Scientist: How does a small protein grip a site that mixes exposed strand backbone, a hydrophobic patch and a highly charged tail? The target is an archaeal DUF211 domain-containing protein, and its partner is a 71-residue minibinder.

Target: MSKRSSANIRKLVLDVLKPHSPTLPEFAAKLGAVPGVSGANVTLIEIDKDTETVKVTVEGELDYGKIRAVIEEWGGVIHSVDEVSTGSFKSGDSSSKEKRSRLRTQEDKD

Starting binder: MVDDMEVELVFRFKGPVRVIFDAESPDEFLNDMLAVIEIYEMAGSPVAKELQKLYKKYRRLFDYMRALENQ

Modelled complex:
């Protein structure tokens, strides 16, 4: 039985290969209609004869499976998940900079 | 002790992959790691295995720190 393991996903940045249709604004609108998504941005990275590579950024209370399903419904293929952010509904929004104590770690893995 | 955590992980296979955690406790952070591991497992990415290794490392670290607090 599945748990709520995906409850705290707030941002996904995806590298997506898609056909030329739907257009970028249409694709972003489809993503924005997914329950839990509060913002969607689709940026063109490279355009080829039959396909385009786009950077998809979605924010909100996200379910990766639902986002993937919508992308695939409209002909897209996720090449990579370039960023995932978890957290509470505060940082990066509009409020003040976080000034509380934190454990900050950066690890470089090859 | 730690009661607000921001952790950024960068994996460099074919290109950079960034995973950022902003959690209110070590237990929340570890649960968030499990959710992210599932995402990369579904994506078929080697990042999933690296995250699993780090999850075990962090879980051991937090268990140790909690034991020290109870001494």
């Amino acid at each position: 039985m599945s748990k709520r393991s995906s409850a705290n996903i707030r941002k996904l940045v995806l590298d997506v290969l898609k056909p030329h249709s739907p257009t970028l604004p249409e694709f972003a609108a489809k993503l924005g209609a997914v329950p839990g998504v509060s913002g969607a941005n689709v940026t063109l990275i490279e355009i080829d004869k039959d396909t385009e590579t786009v950077k998809v950024t979605v924010e909100g209370e996200l379910d990766y499976g639902k986002i993937r399903a919508v992308i695939e419904e409209w002909g897209g293929v996720i090449h990579s998940v370039d960023e995932v952010s978890t957290g509470s509904f505060k940082s990066g929004d509009s409020s003040s900079k976080e000034k509380r104590s934190r454990l900050r770690t950066q690890e470089d893995k090859d | 002790m730690v009661d607000d955590m921001e952790v950024e992980l960068v994996f460099r296979f074919k290109g950079p992959v960034r995973v950022i955690f902003d959690a209110e406790s070590p237990d929340e952070f570890l649960n968030d790691m499990l959710a992210v591991i599932e995402i990369y497992e579904m994506a078929g990415s080697p990042v999933a295995k690296e995250l699993q290794k780090l999850y075990k490392k962090y879980r051991r670290l937090f268990d140790y720190m909690r034991a020290l607090e109870n001494q």

Colleague: All structures and binding effects here come from computation, and none is measured experimentally. The binder's first strand pairs with the target's tail, around L103 to K109, and its second with target D82 to T86. Its first helix covers target I9, Y64, V81 and V84. Each variant is compared with the incumbent, the best design so far.

Scientist: What does V7T+V17L do?

Colleague: Binder V7, on the first strand, grazes target L103 and T105, while V17, on the second, grazes V81 and D82. Computed binding goes down. L17 rests against target D82, but the binder shifts and loses backbone hydrogen bonds to L103 and T105. Disturbed strand pairing is a plausible cause, though neither mutation is isolated.

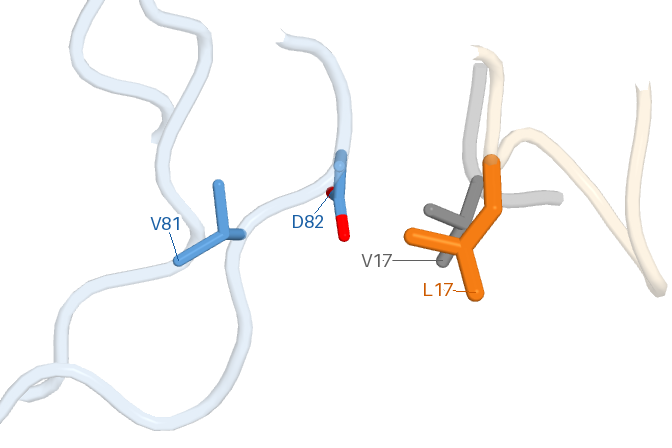
V17L beside target V81 and D82, with the old side chain gray, the new one orange and target residues blue. Here and below, any dashes link polar atoms that lie close in one sampled model; some don't hold up in repeat predictions, and the text doesn't count them.

Scientist: And D3N?

Colleague: This loop aspartate brushes target S101. Computed binding holds about level. N3 has no lasting target contact, suggesting the charge matters little here.

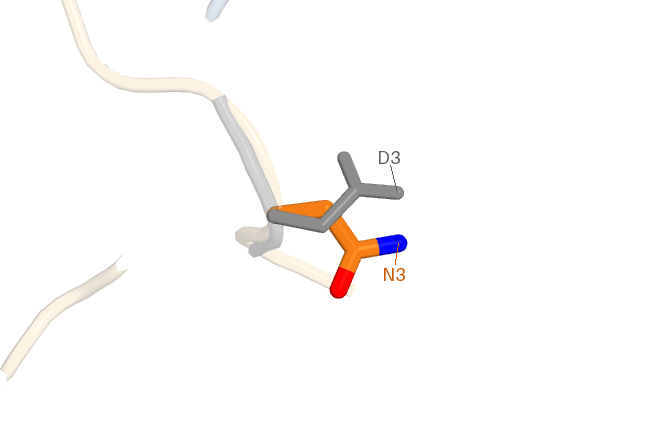
D3N, with the old binder overlaid on the new pose.

Scientist: What about Y40V, in the first helix?

Colleague: Y40 lies against target V81 and V84 and hydrogen-bonds to the V81 backbone. Computed binding goes down sharply. Valine keeps none of these contacts, probably because it is too short and lacks a hydroxyl.

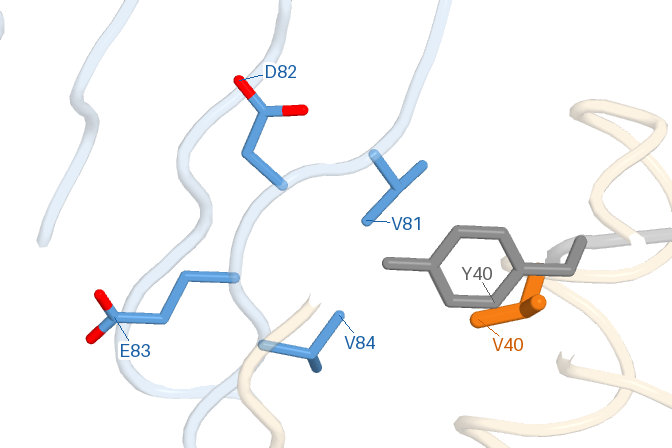
Y40V beside target V81 through V84.

Scientist: How does M1S+D4G fare?

Colleague: In the binder's opening loop, M1 has no stable contact and D4 skims target R100 through L103. Computed binding goes up, making this the incumbent. S1 remains free and G4 only grazes R100, so the contacts explain neither the gain nor which mutation supplies it.

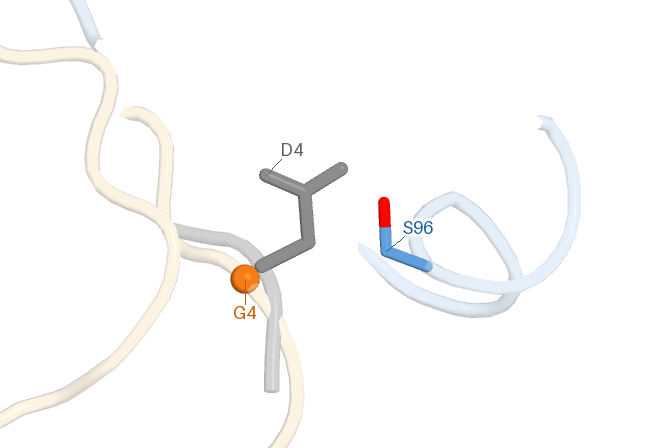
D4G near target S96, with the old binder overlaid on the new pose.

Scientist: What happens with P16G?

Colleague: P16, on the second strand, lightly touches target D82. Computed binding goes up, and the mutation is kept. G16 touches just as lightly, but binder G4 and M5 now engage target R100 through R102, while some bonds to T86 and K109 disappear. Removing proline's constraint may let the backbone settle differently.

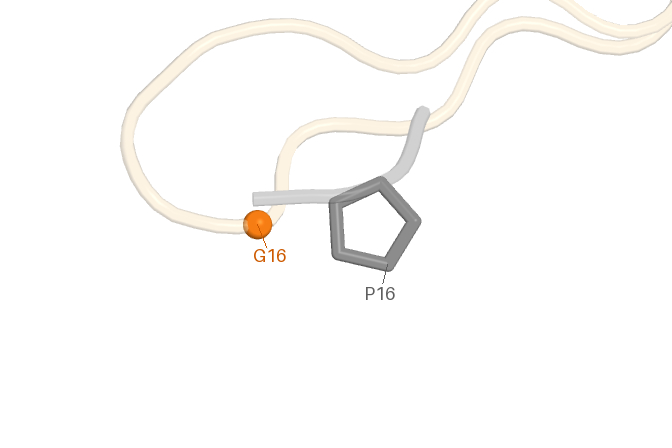
Close-up of P16G.

Scientist: And I20H, along that strand?

Colleague: I20 rests on target E83 and S85, with backbone bonds to V84 and T86. Computed binding hardly moves, so isoleucine stays. Histidine keeps the strand pairing and the S85 contact, which may be enough.

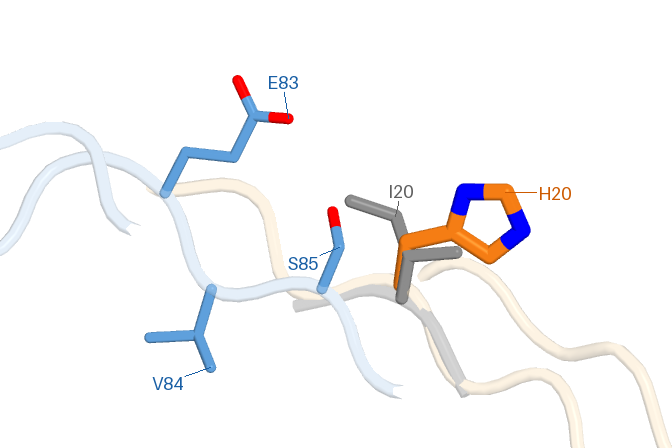
I20H beside target E83, V84 and S85.

Scientist: What does Y40R do?

Colleague: It replaces the tyrosine that covers target V81 and V84 and bonds to the V81 backbone. Computed binding goes far down. Arginine retains that bond and the V81 packing but loses V84, and binder I39 loses V81. Taken with Y40V, this suggests that reach and a hydrogen bond cannot replace the ring's broad nonpolar face.

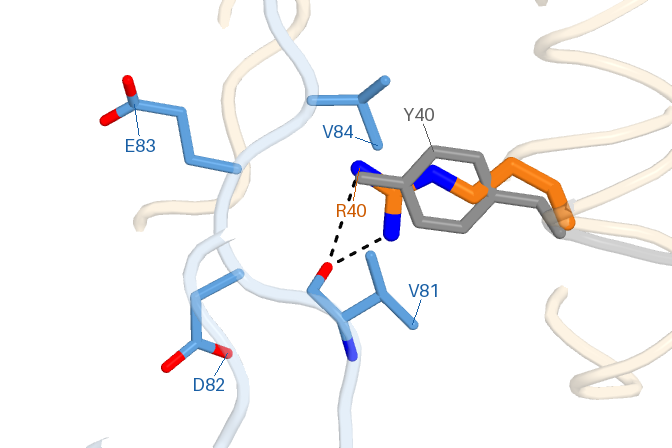
Y40R beside target V81 through V84.

Scientist: How about E6W+L34W?

Colleague: First-strand E6 forms salt bridges with target R100 and R102, while first-helix L34 has no persistent contact. Computed binding is essentially unchanged, and neither mutation is kept. W6 preserves the backbone pairing and lies against target K97, R100 and R102, while W34 grazes K3. Packing along those long side chains may offset the lost salt bridges.

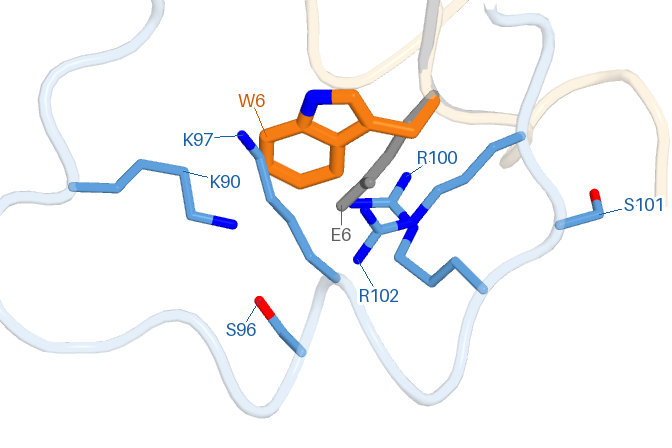
E6W among target residues including K97, R100 and R102.

Scientist: And R18V+I39F?

Colleague: Second-strand R18 makes a salt bridge with target E83, and first-helix I39 nestles against I9, Y64 and V81. Computed binding goes down steeply. V18 keeps its backbone bonds but loses the bridge. F39 trades target I9 for V84, and binder M42 loses Y64 and R68. Lost charge pairing, crowding by the ring, or both could be responsible.

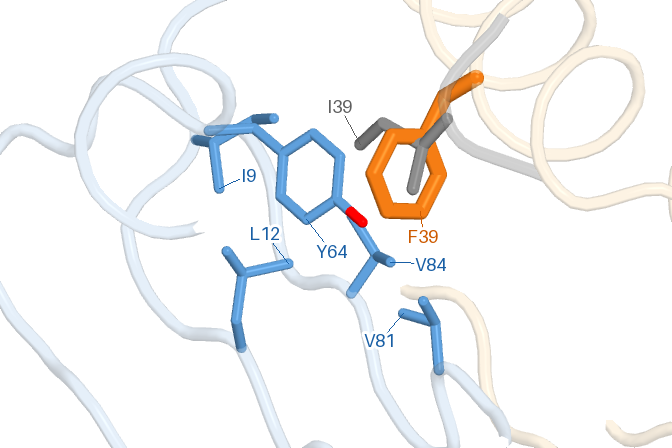
I39F among target I9, L12, Y64, V81 and V84.

Scientist: What about V10E?

Colleague: First-strand V10 pairs with the backbone of target T105 and E107 and leans on Q106. Computed binding stays about even, leaving the incumbent in place. Glutamate makes the same contacts, so the backbone probably matters most here.

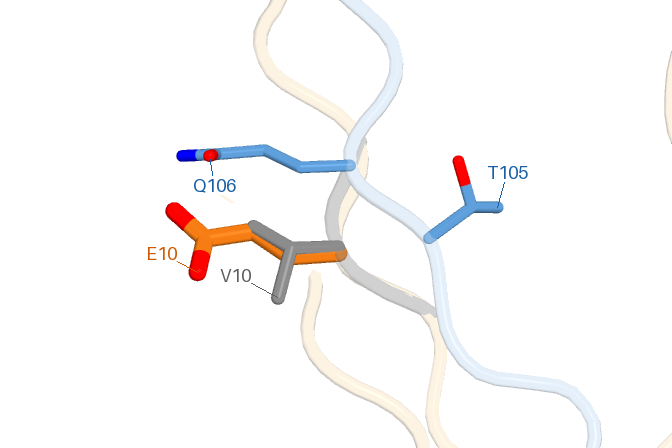
V10E beside target T105 and Q106.

Scientist: Where does D22Q+E38Y land?

Colleague: Second-strand D22 skims target T86 through S88, and first-helix E38 brushes R4. There is no real change in computed binding, so both are set aside. Y38 grazes target S5, while Q22 hydrogen-bonds to T86, S88 and F89. Such bonds may only repay the cost of displacing water.

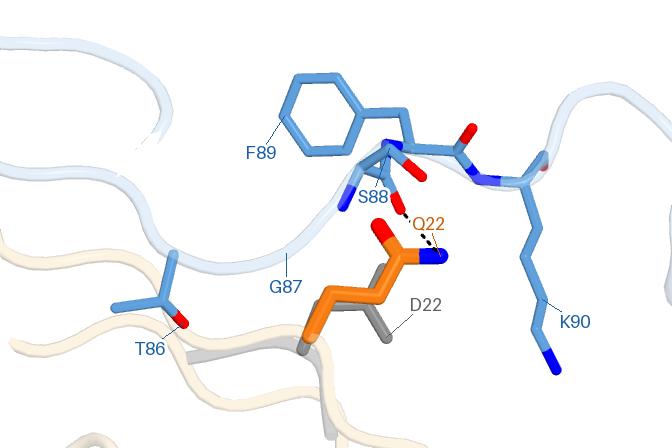
D22Q beside target T86 through K90.

Scientist: And L9A?

Colleague: L9, on the first strand, presses against target T105. Computed binding goes up, and A9 joins the incumbent. Alanine scarcely reaches T105, but in the binder's second helix, L54 now meets target E107, and Y58 contacts and hydrogen-bonds to T105. The smaller side chain may let the tail approach that helix.

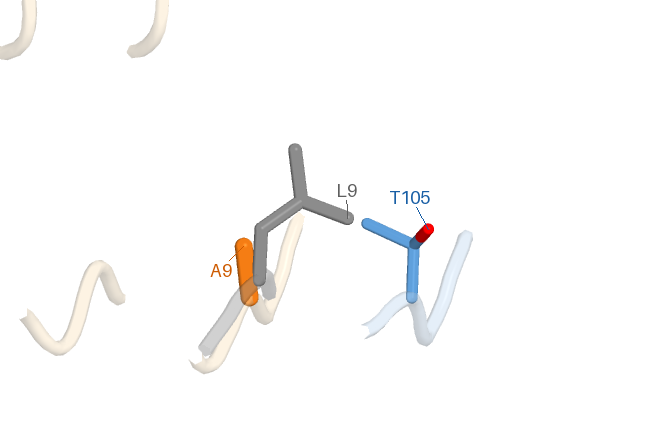
L9A beside target T105.

Scientist: What does L54S do in that helix?

Colleague: L54 sits against target E107. Computed binding is much the same, so leucine remains. Serine hydrogen-bonds to target K109, but binder K57 now lies near that like charge, and R12 loses contacts with Q106 and D108. These effects may cancel.

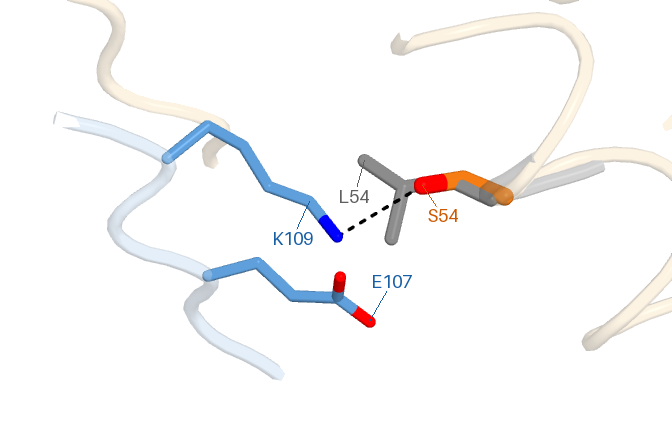
L54S beside target E107 and K109.

Scientist: How about D22N?

Colleague: D22 makes only glancing contact with target T86 through S88. Computed binding stays roughly flat, and the incumbent stands. N22 adds backbone pairing with T86 and S88, but as with glutamine, extra bonds here seem to bring little net benefit.

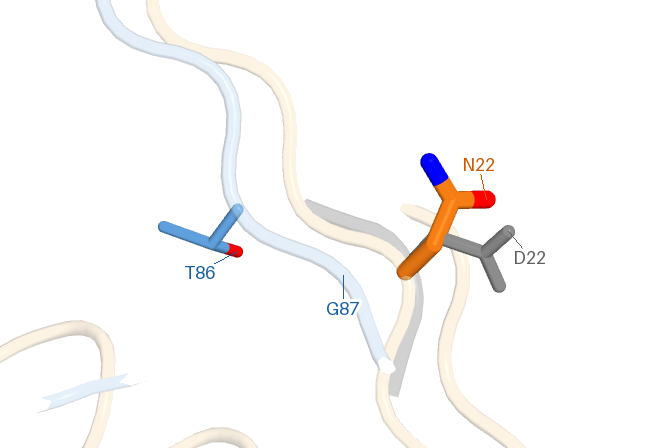
D22N beside target T86 and G87.

Scientist: And A9L+F11K?

Colleague: On the first strand, A9 grazes target T105 and F11 rests on E107. Computed binding goes down. L9 contacts target T105 through E107 and K11 still meets E107, but binder R12 loses contacts with Q106 and D108. The drop fits the earlier preference for alanine over leucine, leaving lysine's own effect unresolved.

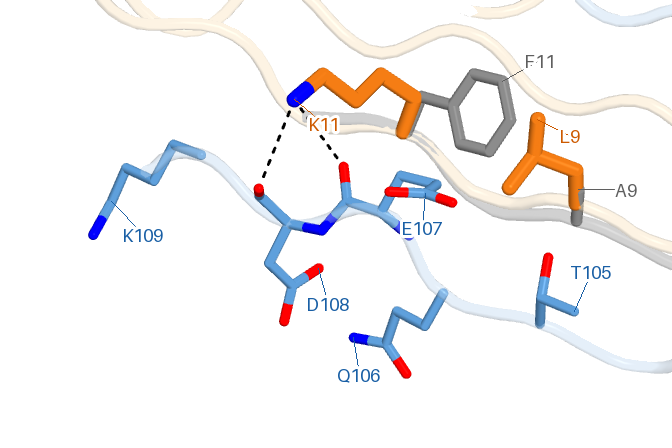
A9L+F11K beside target T105 through K109.

Scientist: What happens with K14H?

Colleague: This loop lysine brushes target K109 and D110. Computed binding shows little change, so lysine stays. Histidine touches the same residues just as faintly, suggesting a peripheral position.

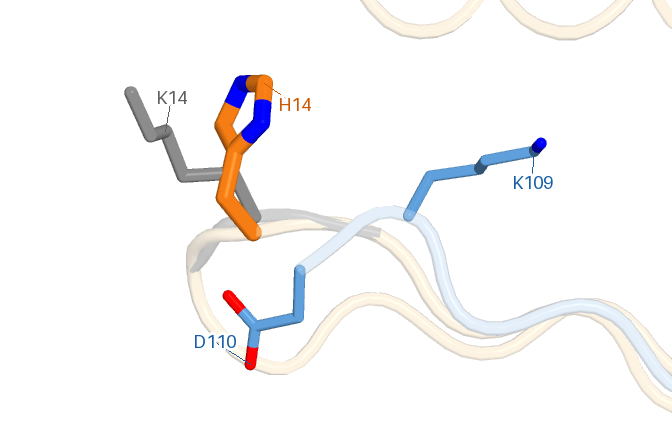
K14H beside target K109 and D110.

Scientist: Which design comes out best overall?

Colleague: The one carrying M1S+D4G+L9A+P16G. Its computed binding is far above the start's, and its interface is predicted with confidence.

Final binder: SVDGMEVEAVFRFKGGVRVIFDAESPDEFLNDMLAVIEIYEMAGSPVAKELQKLYKKYRRLFDYMRALENQ

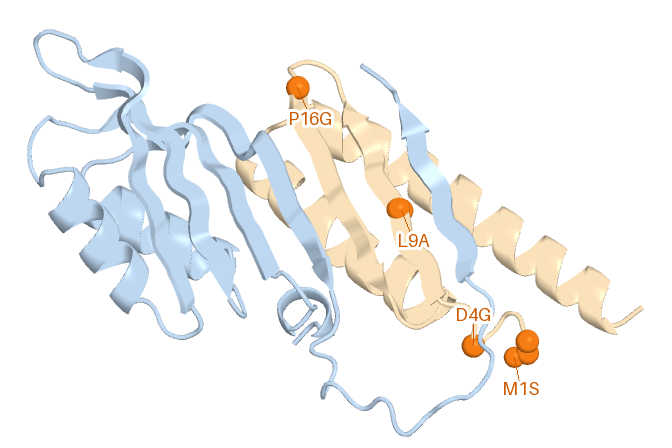
The final complex, with the target pale blue, the binder pale orange and side chains that differ from the start as orange spheres.

Scientist: So what does this target want from a binder?

Colleague: The predictions favor backbone pairing along both strands, through binder positions 6, 8, 10 and 12, and through 18 and 20. The clearest side-chain preference is for Y40, whose ring covers target V81 and V84 while its hydroxyl bonds to the backbone. Avoid valine or arginine there. Keep the positive R18 opposite target E83 and the branched, nonpolar I39 in the hydrophobic patch, although they are only tested together. The same caution applies to keeping V7 and V17.

The predictions also favor small residues in particular places: alanine at 9, glycine at 16, and serine at 1 together with glycine at 4. Positions 10, 14, 20 and 54 tolerate the substitutions tried, and extra hydrogen bonds around 22 bring no evident gain. Avoid adding bulk merely for contact, since leucine at 9 touches more of the target than alanine yet gives lower computed binding.